The target was a rhodanese-like domain-containing protein from a Candidatus Competibacteraceae bacterium: MSLRKIAIAVGLLLTAVAGAEPVQDIDNTQLQDLIAAGVPVIDVRTAGEWQQTGIIAGSHLMTFFDEQGKYDAQGWLQALQRIAQPDQPVALICATGGRTKAIGQFLNTQVGYQQVYNVGEGIYAWMKAGHEVVPVE

The starting design was an 89-residue minibinder: NEEEKEEEIEETIIEIVEVFQEIRIAARKIYQVSESIEEAKERKKKGLSDDDGDEKFLYVLMKLVVKEFQQKLEEFIFLLKKLLFLLLQ

Backbone model:
């Protein structure tokens, strides 16, 4: 290998870190745009929470943390991969954005999802802003 | 022979560069998870969190990303020692 190949390799050290974009916190307007673009929305709350508030129409209902805080990350991931692959965008929503930030970090840092959007204030802010929810049935 | 030694030196340098980039990626992951842990703590202080399940999960992720960083750092050190050995014989 020539000195040119070494120089190219060293030059790559000086570039920005390659990799997946960080998990992005998004607001309601950005969520509306993603829905219009066909990005799947994953509601990670419990069934009781869906019953209490309703859901965003067309969202995929996939509980991550049960009512006792237990989870099966690999089983949940298998279900997600039927909806969105790591090279496809996905939006995550919960009550207030905390659970989905943690789940988003799992997808980004451990699985390599490239475009993970976290609804930063969750479904309560969506409802507070007057956006529609539909009943679970 | 001398040509094979020179090729091995060049390949080792390339591996060092590649592993260094992996260290940078792992360090960025540590920063990302650390930032999310701080956010989870802030939500808990403000009473916006109904339990600490997300914070607990983030600490699991922190252990994983730190382990990744440590493994890449060990690989980097090994490659540096290998390069030094090749250069000094």

The site had two main parts. The binder's first helix ran along the target's hydrophobic N-terminal segment, including Ala9, Leu13 and Val17, then made polar contacts in the region from Thr96 to Thr109. Its second helix covered target Ala102 and an aromatic cluster of Phe64, Phe65, Tyr71 and Phe106. All structures and binding outcomes here were computed, with no measured affinities behind them.

Each step made one or two swaps in the parent, the best binder design up to that point.

## Step 1: R24Q/R43K

Binder Arg24 hydrogen-bonded to the target backbone at Leu13 and Thr15, and binder Arg43 did so at Thr96. Shortening both was predicted to weaken binding greatly. No reliable complex emerged, so the starting design remained the parent. Arginine's reach may have mattered at one or both positions.

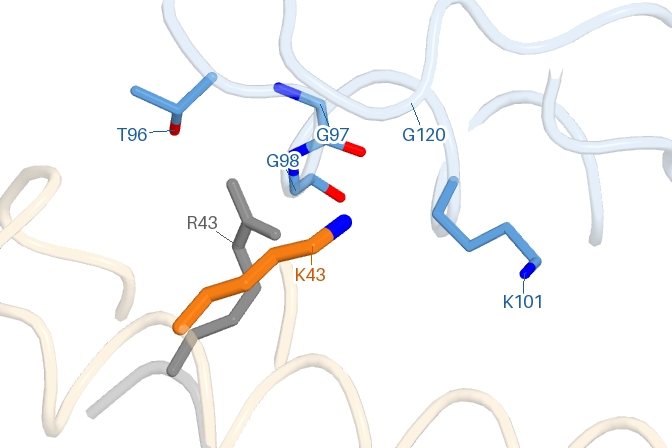
R43K laid onto the parent's pose near target Thr96 and Gly98, with the old side chain gray, the new one orange and target residues blue. Each close-up shows one of several predicted models, with close polar atoms joined by dashes; some don't hold up in repeat predictions, and the text doesn't count them.

## Step 2: D54N/L61D

In the binder's second helix, Asp54 rested on target Gly98, and Leu61 on target Gln105 and Phe106. Predicted affinity decreased, and the pair was dropped. The new Asn54 hydrogen-bonded to the backbone of target Gly98, and Asp61 to target Thr109 and Gln110. These bonds probably failed to repay the lost hydrophobic packing.

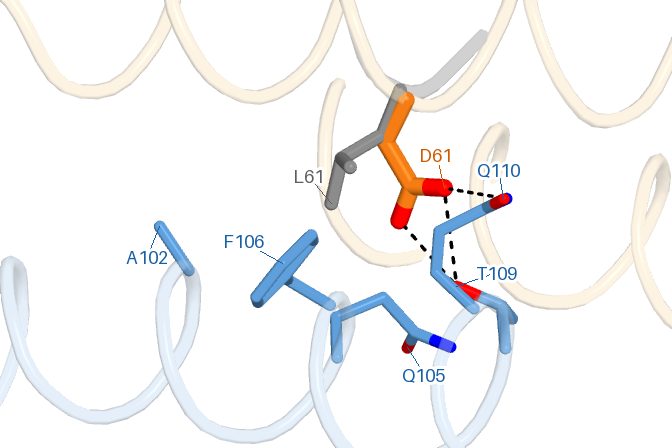
L61D beside target Gln105, Phe106, Thr109 and Gln110.

## Step 3: K29F/E68I

Binder Lys29 lay against target Thr109 and hydrogen-bonded to its backbone, while binder Glu68 grazed target Gln110. Making both hydrophobic was computed to be highly unfavorable. The variant could not be placed with confidence and was discarded. Phenylalanine cannot supply lysine's hydrogen bond, which may be part of the reason.

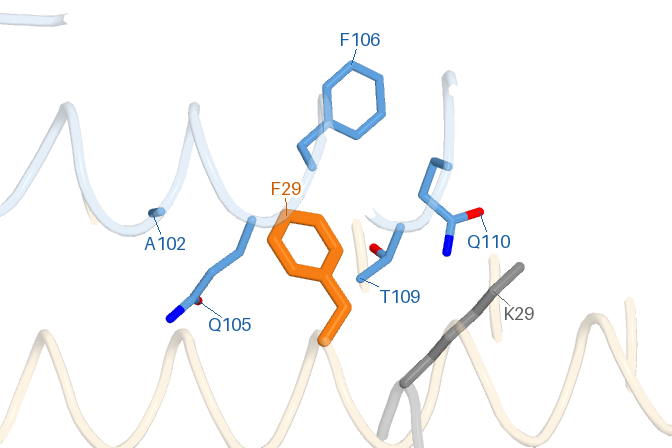
K29F near target Gln105 and Thr109.

## Step 4: V60R/L64F

Binder Val60 brushed target Tyr71, and binder Leu64 leaned on target Gln110. The variant was predicted to bind far worse and was set aside. Its docking was uncertain, but the larger side chains may have crowded the edge of the interface.

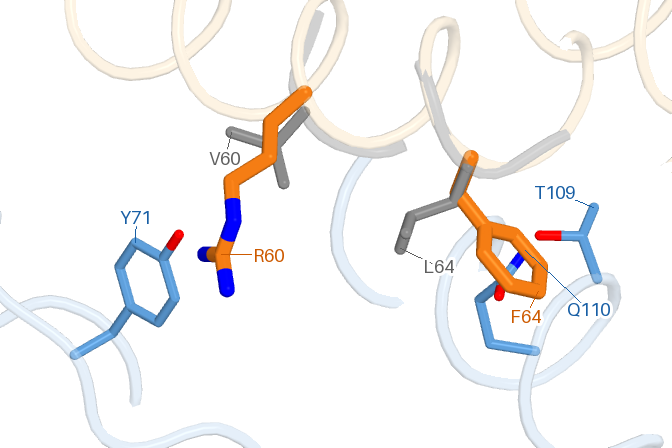
V60R/L64F laid onto the parent's pose, with target Tyr71, Thr109 and Gln110.

## Step 5: V65K

Binder Val65 made only glancing contact with target Thr109 and Gln110. With lysine there, predicted affinity decreased sharply, and the parent stood. No dependable binding mode was found, and the slight original contacts did not explain so large a loss.

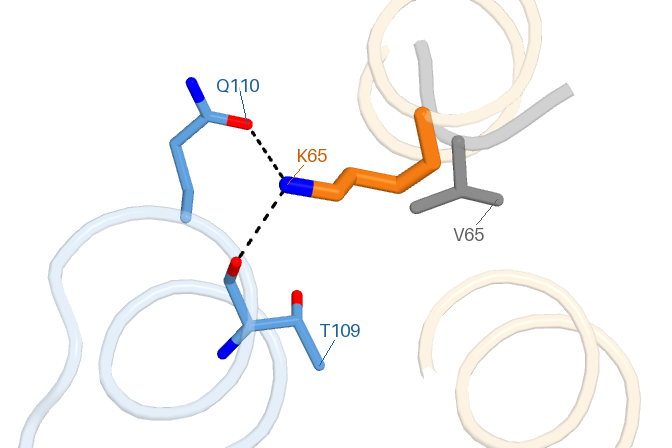
V65K beside target Thr109 and Gln110.

## Step 6: V17Y

Binder Val17 sat against target Ala9 and Leu13. Tyrosine left predicted affinity about the same and was not adopted. The ring lay on target Leu12 and Leu13, while binder Arg24 lost its bond to the Leu13 backbone. One hydrophobic contact apparently substituted for another.

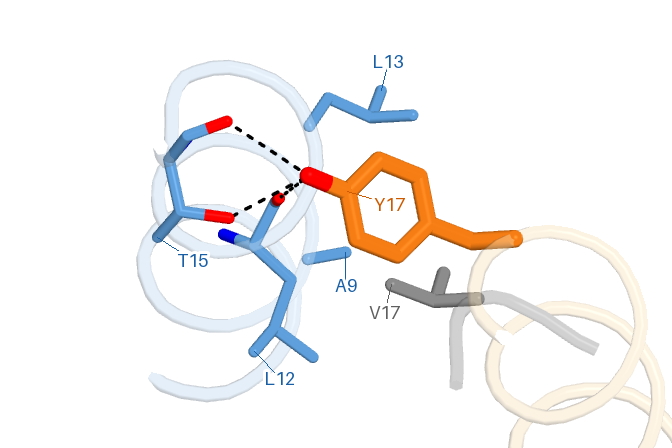
V17Y against target Ala9, Leu12 and Leu13.

## Step 7: V17A/L58V

This step trimmed binder Val17, on target Ala9 and Leu13, and binder Leu58, on target Ala102 and Gln105. The pair was predicted to weaken binding and was not kept. Ala17 held both partners and added target Leu12, but Val58 no longer reached Gln105. That suggested a cost at position 58, though neither swap was tested alone.

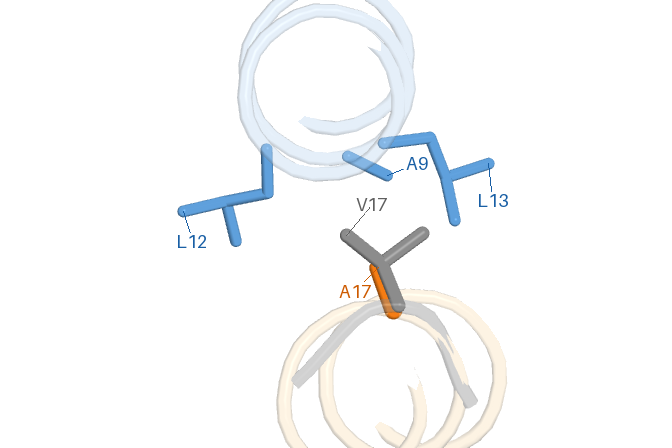
V17A against target Ala9, Leu12 and Leu13.

## Step 8: F57Y

Binder Phe57 nestled among target Phe64, Phe65, Tyr71, Ala102 and Phe106. Adding a hydroxyl was computed to be strongly unfavorable, so phenylalanine stayed. The model gave no trustworthy complex. The pocket plausibly lacked room or a hydrogen-bond partner for the polar tip.

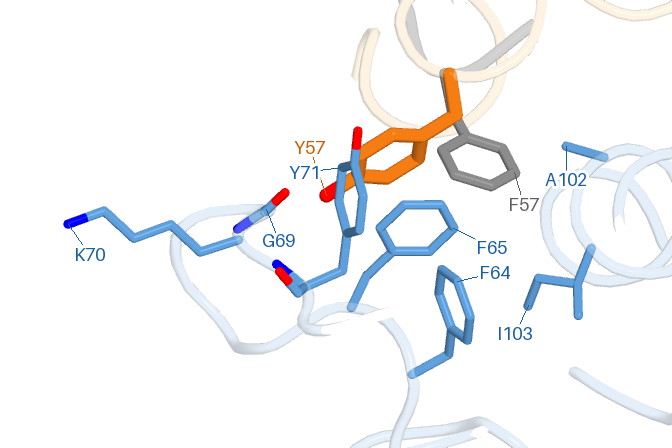
F57Y laid onto the parent's pose among target Phe64, Phe65, Tyr71 and Ala102.

## Step 9: Q21D/F57I

Binder Gln21 hydrogen-bonded to the backbone of target Leu12, and binder Phe57 occupied the aromatic pocket. Predicted affinity fell steeply, leaving the parent in place. The bound arrangement was unresolved. Aspartate's inability to donate a hydrogen bond, isoleucine's branched shape, or both could have been responsible.

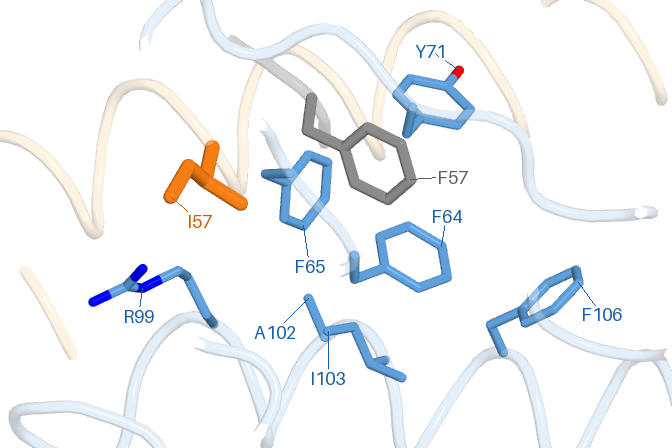
F57I among target Phe64, Phe65, Tyr71 and Phe106.

## Step 10: E35K

Binder Glu35, in the first helix, had no lasting contact with the target. Reversing its charge was predicted to weaken binding severely, and the swap was rejected. No convincing complex formed in the model, and direct contacts offered no explanation.

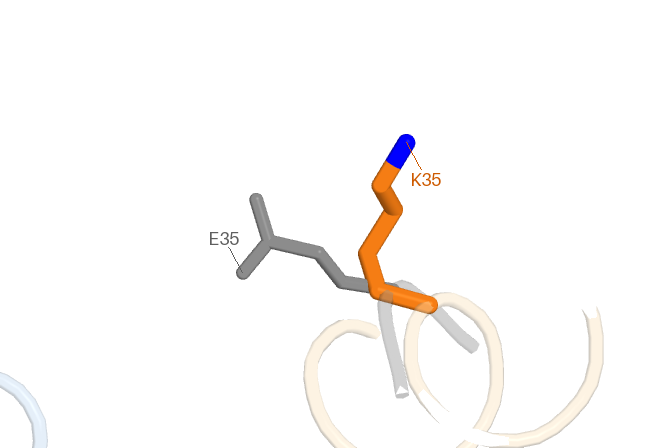
E35K, with no target residue close enough to be drawn.

## Step 11: E39Q/L48D

Binder Glu39 formed a salt bridge with target Lys101, though it also lay near the like-charged target Asp25. Leu48, in a binder loop, skimmed target Thr96. The variant was predicted to bind much worse and was dropped. Gln39 scarcely reached Lys101, while Asp48 remained peripheral. The lost salt bridge was a likely cause, but the new loop charge may have contributed.

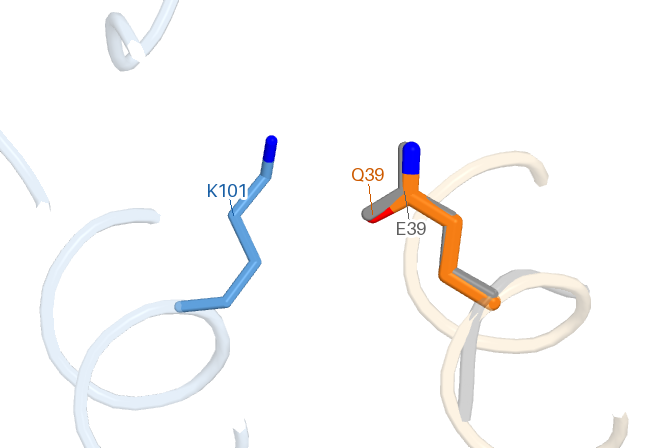
E39Q beside target Lys101.

## Step 12: D54E/L58K

Binder Asp54 touched target Gly98, and binder Leu58 covered target Ala102 and Gln105. Predicted affinity decreased greatly, and neither swap was retained. The binder's placement became unreliable, perhaps because a charge had replaced leucine over a nonpolar patch, or because glutamate needed more room.

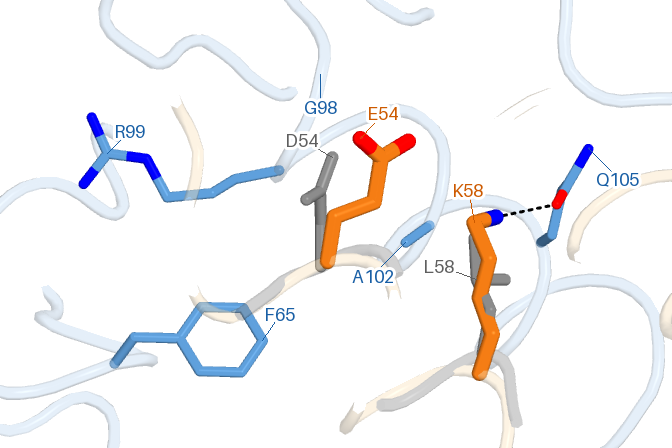
D54E/L58K near target Gly98, Arg99, Ala102 and Gln105.

## Step 13: F57M/L61V

Binder Phe57 filled the aromatic pocket, and Leu61, one turn along, lay on target Gln105 and Phe106. Together the swaps were predicted to strengthen binding, and the variant became the parent. Met57 kept the ring's partners and also reached target Ile103, while Val61 retained only Phe106. Binder Gln32 gained contact with target Pro22. Flexible methionine may have followed the pocket's contours better, although the credit belonged to the pair.

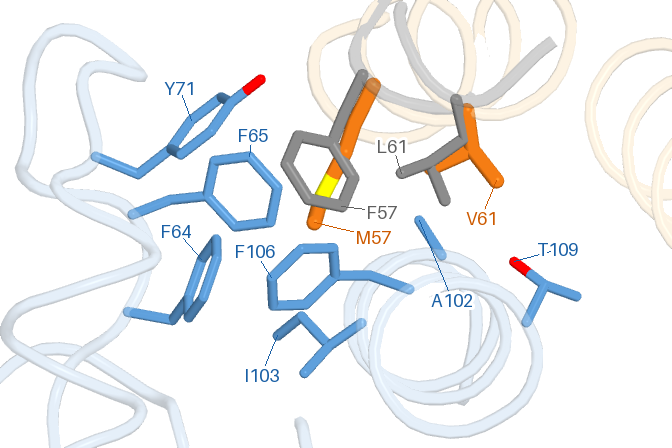
F57M/L61V with target Phe64, Phe65, Tyr71, Ile103 and Phe106.

## Step 14: R24S/L48V

In the new parent, Arg24 bonded to the backbone of target Thr15 and lay on target Val17, while Leu48 grazed target Thr96. Predicted affinity was essentially unchanged, and the parent was kept. Ser24 had no stable partner, Val48 stayed marginal, and binder Ile25 left target Val17. These contacts therefore seemed dispensable, hinting that R43K had been the costlier swap in step 1.

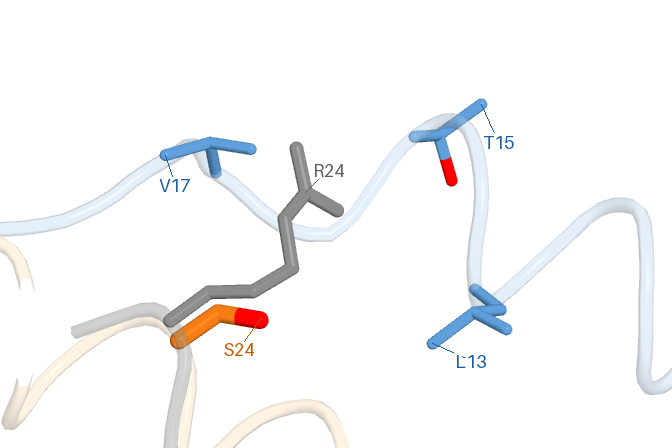
R24S near target Leu13, Thr15 and Val17.

## Step 15: D54S

Binder Asp54 still rested on target Gly98. Serine was computed to be favorable and was carried forward. Ser54 settled against target Phe65 and Arg99, binder Asp52 also met Arg99, and binder Arg43 gained packing and another hydrogen bond with target Thr96. The small, neutral side chain probably let this region seat more closely.

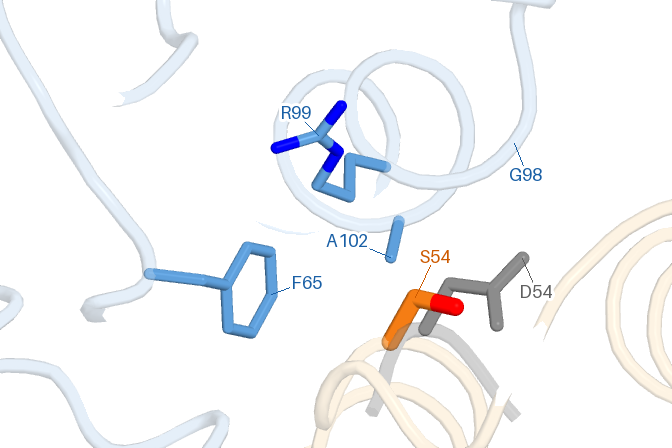
D54S with target Phe65, Gly98, Arg99 and Ala102.

## Step 16: E6G

In this parent, Glu6 of the first helix had no persistent target contact. Glycine was predicted to bind about equally well and was not taken up. It made no steady contact either, suggesting that the position contributed little to recognition.

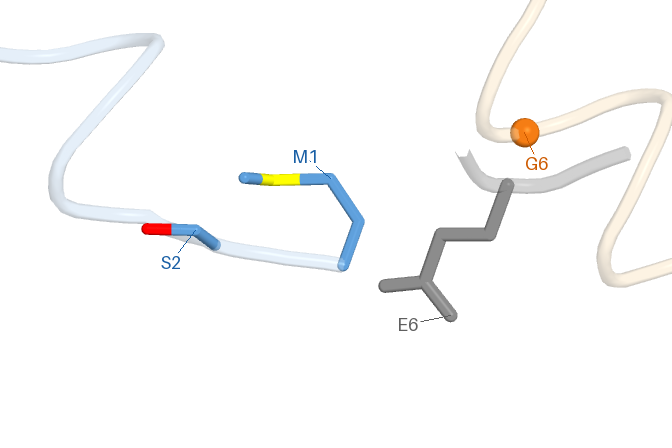
E6G near target Met1 and Ser2.

## Step 17: G53T/M57S

Gly53, in the binder's loop, lightly touched target Phe65 and Gly69, and binder Met57 filled the aromatic pocket. A large decrease in predicted affinity followed, and the parent stood. No well-defined complex remained. Serine probably left the pocket underfilled, and threonine may also have strained the loop.

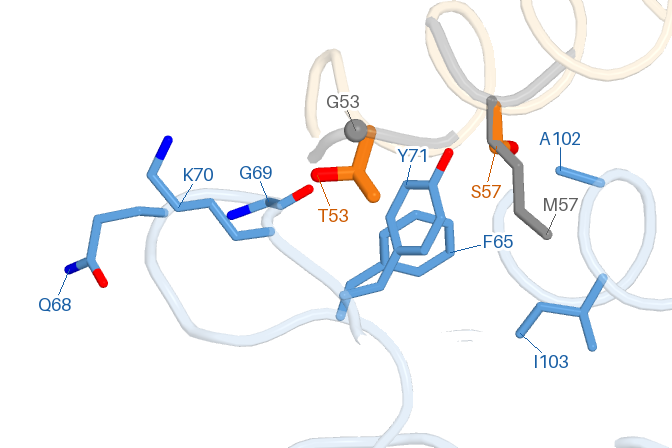
G53T/M57S laid onto the parent's pose near target Phe65, Gly69, Tyr71 and Ile103.

## The resulting design

The best design carried D54S/F57M/L61V and was predicted to bind better than the start, with a confidently modelled interface: NEEEKEEEIEETIIEIVEVFQEIRIAARKIYQVSESIEEAKERKKKGLSDDDGSEKMLYVVMKLVVKEFQQKLEEFIFLLKKLLFLLLQ

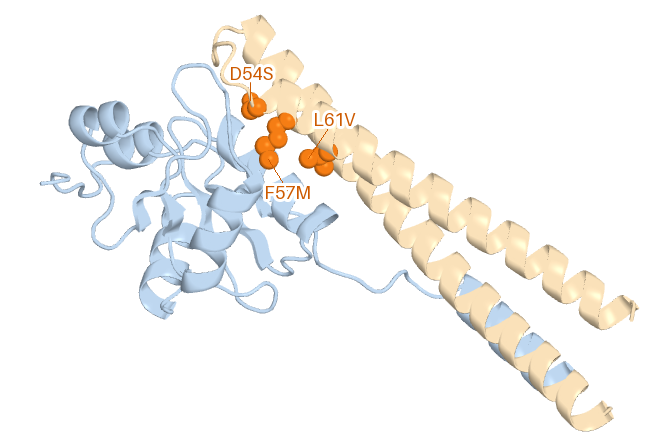
The whole final complex, with the target pale blue, the binder pale orange and the side chains that differ from the start as orange spheres.

The predictions favored a hydrophobic center on the binder's second helix: methionine at 57 in the target's aromatic pocket, paired with valine at 61 on target Phe106, and leucine at 58 across target Ala102 and Gln105. Beside it, they favored a small, neutral serine at 54.

On the first helix, the favored design kept Lys29 bonded to target Thr109, Glu39 paired with target Lys101, and Arg43 bonded to target Thr96, though each was changed only alongside another swap. Binder position 17 accepted valine or tyrosine against the target's N-terminal leucines, and positions 6 and 24 appeared less demanding.

The predictions disfavored tyrosine at binder position 57 and lysine at 35 or 65, even though the latter two positions had little or no target contact. Less directly, the paired swaps argued against isoleucine or serine at 57, charge at 58 or 61, and added bulk at 60 and 64.